The binder covered a largely helical surface of the TipAS antibiotic-recognition domain-containing protein, where aromatic and aliphatic side chains lie among polar groups and a few charges. All structures and outcomes described here were computed, and none was measured.

Target sequence: MVQAQTAQRPVHPPHCEIGGRMGKKSAATKTRRLVEDNERSYGSEARARWGDDAVDASNRLLLGLSESEFERFQALGTQINTELEAAVQRGLDPVGETGKRICGLHREWLGYTWSFYTPEAHRGLAEMYVADERFTAYYDGAVTGCAALLHDAICAWAK

Starting minibinder, 64 residues: MDEEYFKYKFDLIKNLFKSDDEELRFLAAQLLIQLIFFVKKYGGSEEFVEEMFEILEEFPKKKK

In silico complex, binder last:
Amino acid sequence: MVQAQTAQRPVHPPHCEIGGRMGKKSAATKTRRLVEDNERSYGSEARARWGDDAVDASNRLLLGLSESEFERFQALGTQINTELEAAVQRGLDPVGETGKRICGLHREWLGYTWSFYTPEAHRGLAEMYVADERFTAYYDGAVTGCAALLHDAICAWAK
Amino acid sequence: MDEEYFKYKFDLIKNLFKSDDEELRFLAAQLLIQLIFFVKKYGGSEEFVEEMFEILEEFPKKKK
């Protein structure tokens, strides 16, 4: 068989079950299409209003991540929420191993969007999570106490 | 940093929230909560912050 023979190039999608370069249903592929569609629909207006550099920089952030980077970023977001909920439900101590792990995951998650990391900025973000009830509500959606536990873990371990 | 720079990022994120794909809406929520932090840190208007939180609060942590 080879032969390949049959038709050497009849099909386009060689690896995923969906054809073409749209064969993956990944967030990276869909985000890329969304950014391209946004440029087509609004790019001229946005560039006239904000300047080419600002538009290019914003698009580059979303377009510059690989498939695996997008997958890791989304997995981290899910993992952080799941581990916070479990830690609150089990009464785990944020200054212990669980808090160290959560703080590390959260730092890695920030690394996909923050151009420069400092522990001070990380702790400042943690303060906002508990000082602004709207941030708190985001983390406490399923289990009350997640924002406070995240804050305490960050304060203990972002040094 | 100009608040208008952040407004363009917010527009991109709002378009992700319009997706019928739950994974894209979750990505949008993760990006938006980080953007709100930067807008507050760099002294953006409370009006802009409120608008962003209104969109974020529409994203349910608990689905249907």

The binder's first helix lay against target Trp50 and Ser58, its second ran past target Phe73, Trp109 and Met128, and its third met target Arg134, Phe135 and Tyr138. Each variant carried two substitutions in the binder and was compared with the reference, the best design up to that point.

## Variant 1: Lys9Thr/Phe53Lys

Binder Lys9, in the first helix, rested on target Ser58, while Phe53, in the third, covered target Asp132, Arg134 and Phe135. The variant was predicted to bind far more poorly than the starting design, which remained the reference. No reliable pose emerged. Loss of the aromatic ring may have mattered, although neither substitution was tested alone.

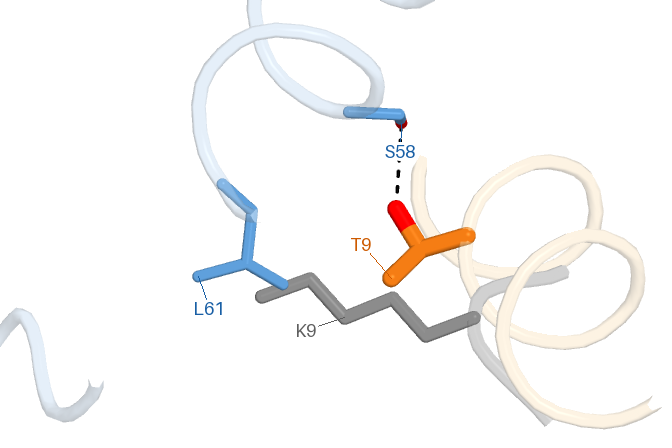
Lys9Thr near target Ser58 and Leu61, with the old side chain gray, the new one orange and target residues blue. Only one of the repeated predictions is pictured each time, with dashes for its possible hydrogen bonds; the text counts only contacts that most of the models share.

## Variant 2: Leu24Val/Leu27Phe

Early in the binder's second helix, Leu24 touched target Ala27 and Lys30, and Leu27 touched target Phe70, Phe73 and Gln74. The pair greatly strengthened the modelled association, and this variant became the reference.

Val24 kept only the contact with target Ala27. Phe27 retained the leucine's partners and also reached target Thr31, Leu62 and Leu65, suggesting that the larger ring filled a mostly nonpolar hollow more completely. Elsewhere, binder Gln30 gained a hydrogen bond to target Gln74, while binder Leu31 left target Phe73. The credit belongs to the pair.

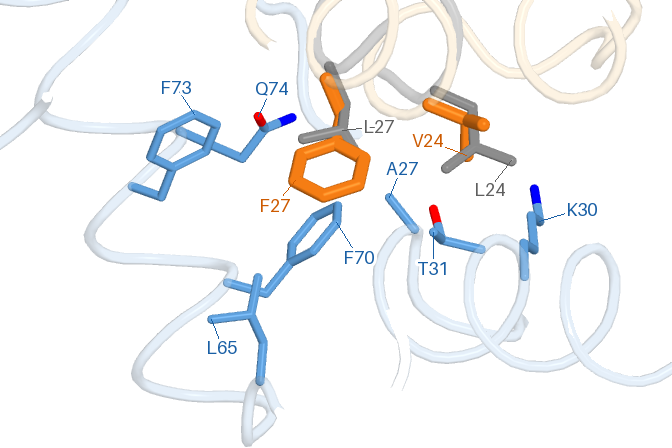
Leu24Val/Leu27Phe among target Ala27, Lys30, Thr31, Leu65, Phe70, Phe73 and Gln74.

## Variant 3: Met1Pro/Leu12Gln

The binder's terminal Met1 had no lasting target contact, whereas Leu12, in the first helix, lay against target Asn38 and Ser58. In silico this looked like a large downgrade, and it was dropped. The binder adopted a different pose in which neither new residue held the target. The contacts did not explain the move.

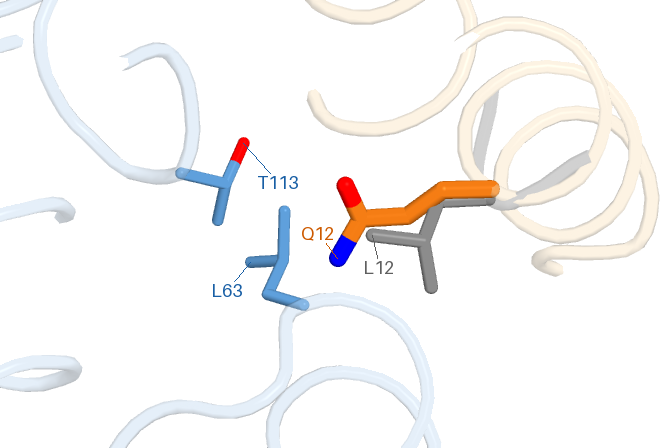
Leu12Gln with target Leu63 and Thr113, the old binder laid onto the new pose.

## Variant 4: Lys7Glu/Tyr42Asn

Binder Lys7, in the first helix, leaned on target Trp50, and Tyr42, in the second, had no regular target partner. The predicted grip loosened sharply, so the reference stood. No dependable pose was found. Lysine can lay its chain and positive charge against an indole ring, an arrangement that probably suits glutamate less well.

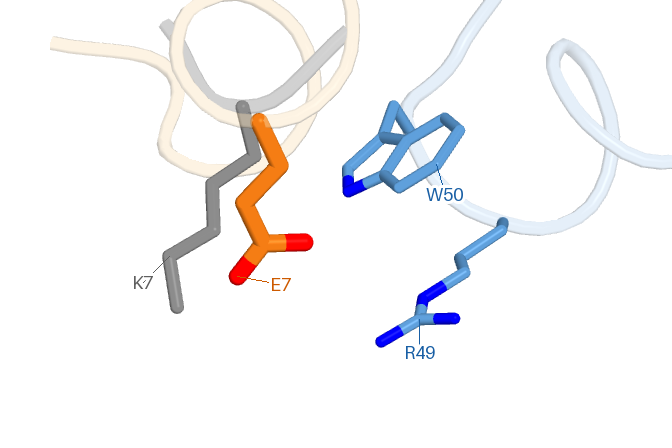
Lys7Glu beside target Arg49 and Trp50, overlaid on the earlier pose.

## Variant 5: Tyr8Asp/Lys40Gln

Binder Tyr8, in the first helix, hydrogen-bonded to target Asn38 and Asn59 and nestled among Ala46, Trp50, Val55 and Ser58. Binder Lys40, in the second, crossed target Met128 and Phe135 and formed a salt bridge with Asp132, close to the like charge of Arg134. Against the reference, computed binding was far weaker, and the variant was discarded. Its placement was uncertain, plausibly because both a well-enclosed ring and a charge pair had been removed.

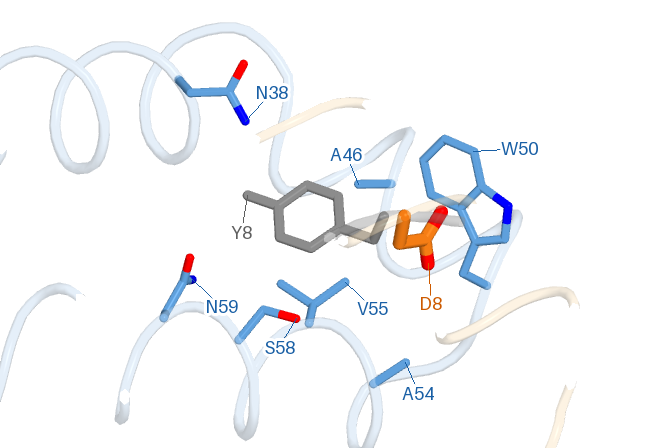
Tyr8Asp amid target Asn38, Ala46, Trp50, Val55, Ser58 and Asn59, overlaid on the earlier pose.

## Variant 6: Lys40Trp/Val49Tyr

Binder Lys40, the partner of target Asp132, changed together with third-helix Val49, which only grazed target Arg134. The result was predicted to be a poorer binder and was not kept. Both new rings settled on target Met128, but the salt bridge to Asp132 disappeared, as did one between binder Glu46 and target Arg134. Added bulk apparently did not repay those losses.

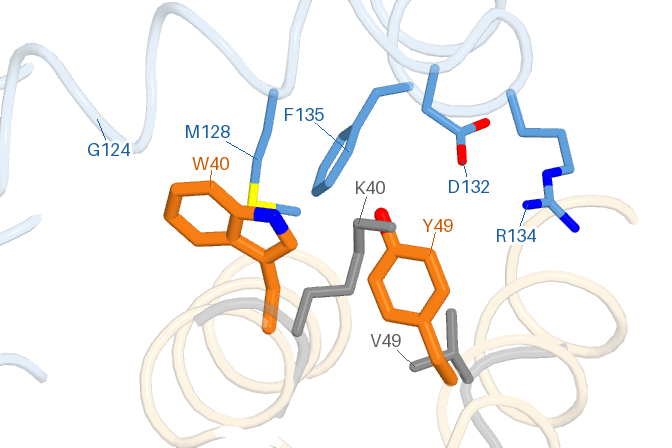
Lys40Trp/Val49Tyr with target Gly124, Met128, Asp132, Arg134 and Phe135.

## Variant 7: Gln30Ser/Phe59Met

Binder Gln30, in the second helix, lay against target Phe73 and Trp109 and hydrogen-bonded to Gln74 and Trp109. Binder Phe59, in the third, made no persistent target contact. Relative to the reference, which was retained, the pair greatly weakened the predicted association. Ser30 still touched both rings but made neither hydrogen bond, probably because serine is too short.

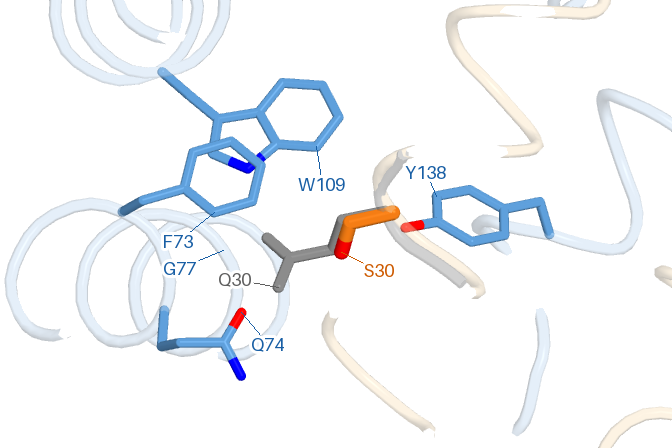
Gln30Ser facing target Phe73, Gln74, Gly77, Trp109 and Tyr138.

## Variant 8: Ser19Glu/Lys40Leu

Ser19, in a binder loop, brushed target Leu34, and binder Lys40 spanned target Met128, Asp132 and Phe135. By computation this appeared a severe downgrade, and it was set aside. No pose could be trusted. Leucine offers hydrocarbon but cannot pair with aspartate, which may account for part of the loss.

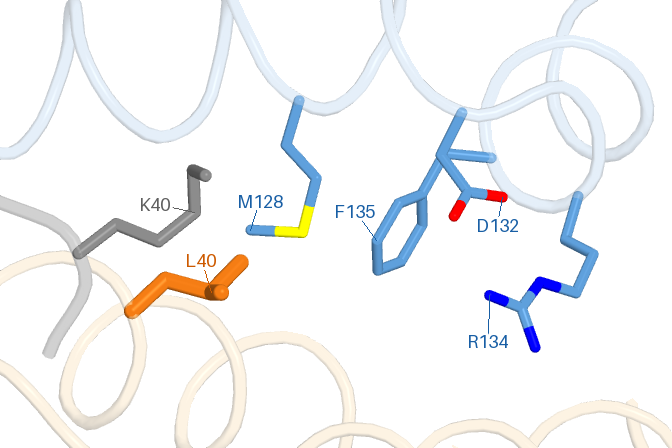
Lys40Leu near target Met128, Asp132, Arg134 and Phe135.

## Variant 9: Gln30Met/Leu56Arg

Binder Gln30 hydrogen-bonded to target Gln74 and Trp109, while third-helix Leu56 rested on target Tyr138. The modelled grip became much looser, leaving the reference in place. The new contacts could not be assigned. Methionine lacks glutamine's amide and arginine brings charge to a nonpolar contact, so either could have contributed.

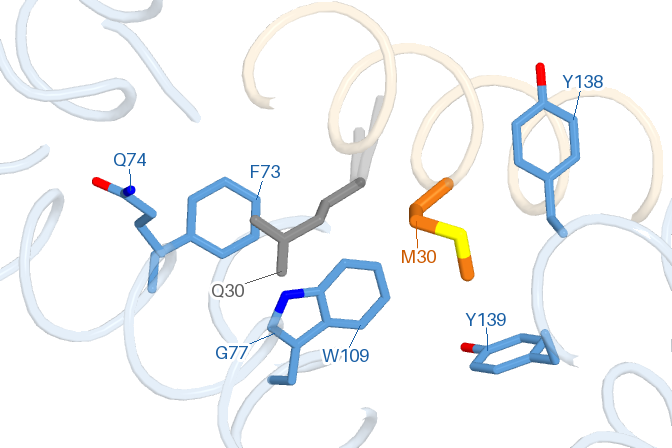
Gln30Met among target Phe73, Gln74, Trp109, Tyr138 and Tyr139.

## Variant 10: Ile33Tyr/Lys61Trp

Ile33, midway along the binder's second helix, sat among target Trp109, Phe135 and Tyr138. Binder Lys61, late in the third, had no stable target contact in the reference. Expected binding was far weaker, and the pair was rejected. With no settled pose, crowding of the aromatic cluster by the larger tyrosine remained only a possibility.

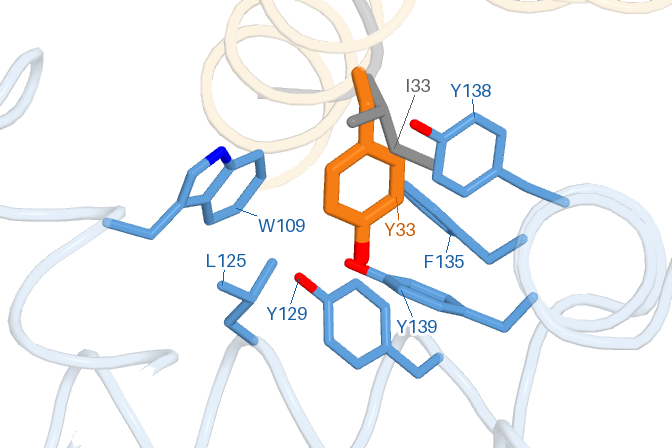
Ile33Tyr with target Trp109, Leu125, Tyr129, Phe135, Tyr138 and Tyr139, overlaid on the earlier pose.

## Variant 11: Leu12Tyr/Glu23Lys

Binder Leu12 touched target Asn38 and Ser58. Glu23, at the start of the binder's second helix, touched target Ala27 and made a backbone hydrogen bond to Gln74. Predicted to be a much poorer binder, the variant went no further. It lacked a reliable pose. Tyrosine may have been too bulky, or the reversed charge unwelcome.

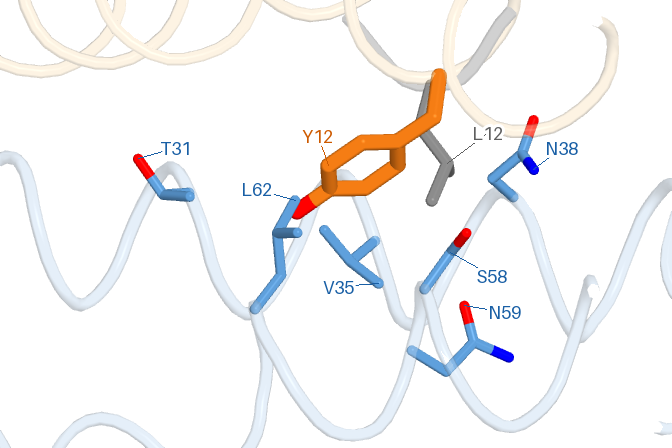
Leu12Tyr near target Val35, Asn38, Ser58, Asn59 and Leu62, overlaid on the earlier pose.

## Variant 12: Phe53Lys/Lys62Ser

In the binder's third helix, Phe53 covered target Arg134 and Phe135, while Lys62 had no lasting partner on the target. The substitutions greatly weakened the computed association and were not carried forward. The pose shifted, Lys53 held no steady contact, and binder Glu23 lost its hydrogen bond to target Gln74. The ring may have helped to seat the whole binder.

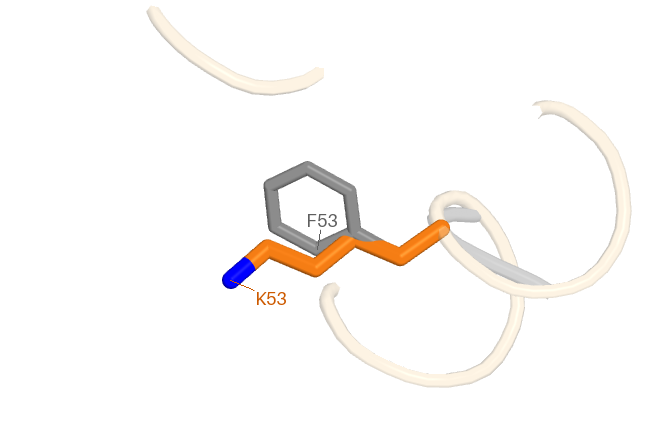
Phe53Lys, the old binder laid onto the new pose, with no target residue near enough to draw.

## Variant 13: Phe17Leu/Lys40Glu

Binder Phe17, in the first helix, did not regularly touch the target, whereas Lys40 paired with target Asp132. In silico the variant looked much worse, and the reference stayed. No convincing pose was obtained. Glutamate could have repelled Asp132 despite the nearby target Arg134, and Phe17Leu might have disturbed the binder's own packing.

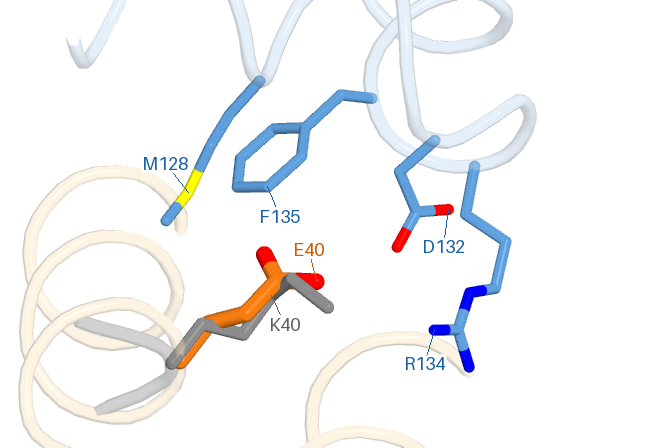
Lys40Glu beside target Met128, Asp132, Arg134 and Phe135, overlaid on the earlier pose.

## Variant 14: Leu12Gln/Pro60Val

Binder Leu12 lay against the polar target residues Asn38 and Ser58, and Pro60, in the binder's third helix, made no consistent target contact. The predicted grip tightened, and this variant became the reference.

Gln12 hydrogen-bonded to target Ser58 and Asn59 and touched Leu62, although binder Tyr8 gave up its own bond to Asn59. Val60 reached target Ala137 and Tyr138. An amide plausibly suited the polar patch, and removing proline may have steadied the helix. Leu12Gln had fared badly alongside Met1Pro, however, so it could not be called beneficial alone.

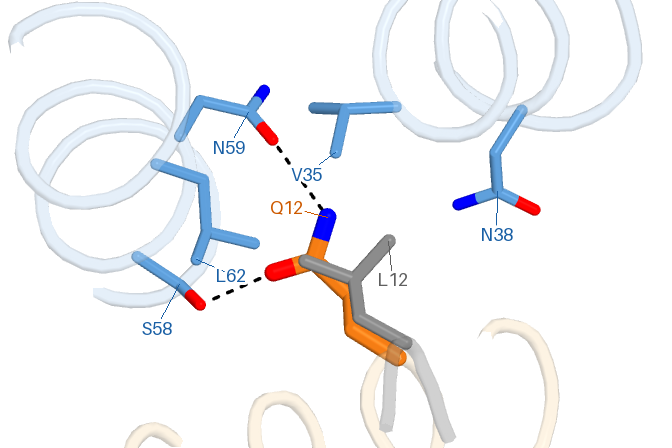
Leu12Gln among target Val35, Asn38, Ser58, Asn59 and Leu62.

## Variant 15: Phe38Ala/Phe53Lys

Binder Phe38, in the second helix, met target Trp114, and binder Phe53 covered target Asp132, Arg134 and Phe135. Against the new reference, modelled binding was far weaker, and the pair was dropped. Ala38 touched target Phe116, Lys53 found no steady partner, and binder Phe27 lost target Leu62 and Gln74. Removing two rings probably unsettled packing across the interface.

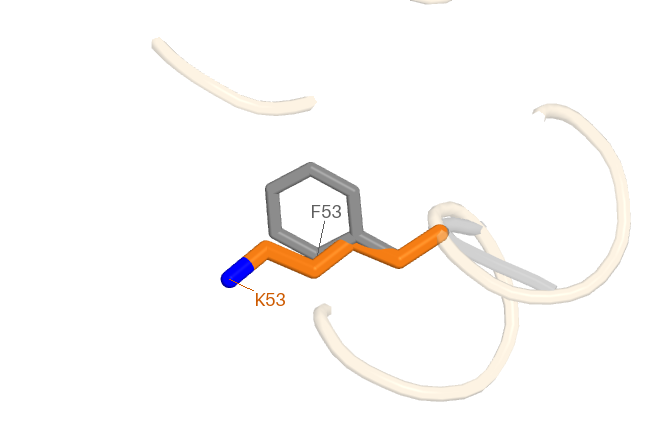
Phe53Lys, the old binder laid onto the new pose, with no target residue within drawing range.

## Variant 16: Phe53Lys/Leu56Phe

Binder Phe53, over target Asp132, Arg134 and Phe135, changed along with Leu56, one helical turn away on target Tyr138. This was predicted to be a poorer binder, and the reference held. Here Lys53 kept the ring's partners and formed a salt bridge with target Asp132, while Phe56 touched target Phe135 and Tyr138. The new charge lay close to target Arg134, however, and binder Lys40 lost target Phe135, which together may have outweighed the gains.

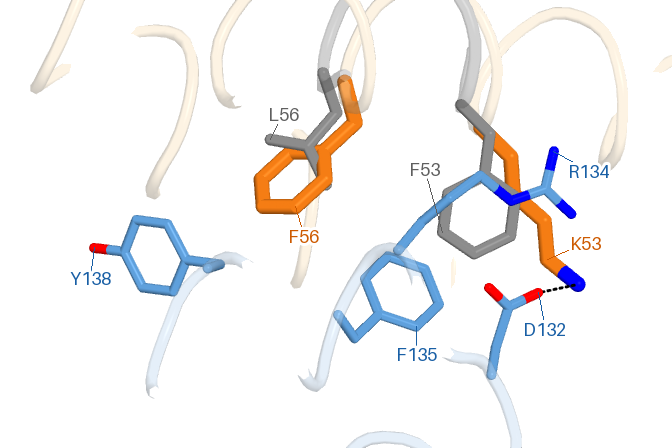
Phe53Lys/Leu56Phe against target Asp132, Arg134, Phe135 and Tyr138.

## The resulting design

The best design was variant 14, carrying Leu12Gln/Leu24Val/Leu27Phe/Pro60Val. It had a confidently modelled interface and was predicted to bind far better than the starting design.

Final sequence: MDEEYFKYKFDQIKNLFKSDDEEVRFFAAQLLIQLIFFVKKYGGSEEFVEEMFEILEEFVKKKK

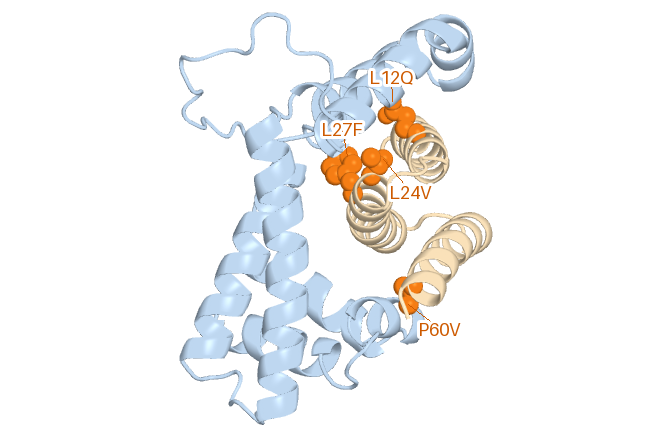
The whole final complex, with the target pale blue, the binder pale orange and side chains that differ from the start as orange spheres.

## What the target asked of a binder

The predictions favored aromatic side chains on all three binder helices: Tyr8 beside target Trp50, Phe27 among target Leu62, Leu65, Phe70 and Phe73, and Phe53 over target Arg134 and Phe135. Aliphatic residues at binder positions 33, 56 and 60 surrounded target Tyr138. Long polar side chains suited the remaining sites, with Gln30 bonding to target Gln74 and Trp109, Gln12 (accompanied by Val60) bonding to target Ser58 and Asn59, and Lys40 lying across target Met128 and Phe135.

Every variant that replaced binder Lys40 or put lysine at position 53 was disfavored. So were those that removed the amide at 30, placed acids at 7 or 8, or introduced tyrosine at 12 or 33. Because substitutions always came in pairs, these preferences are inferences, firmest where a position gave the same answer with different partners.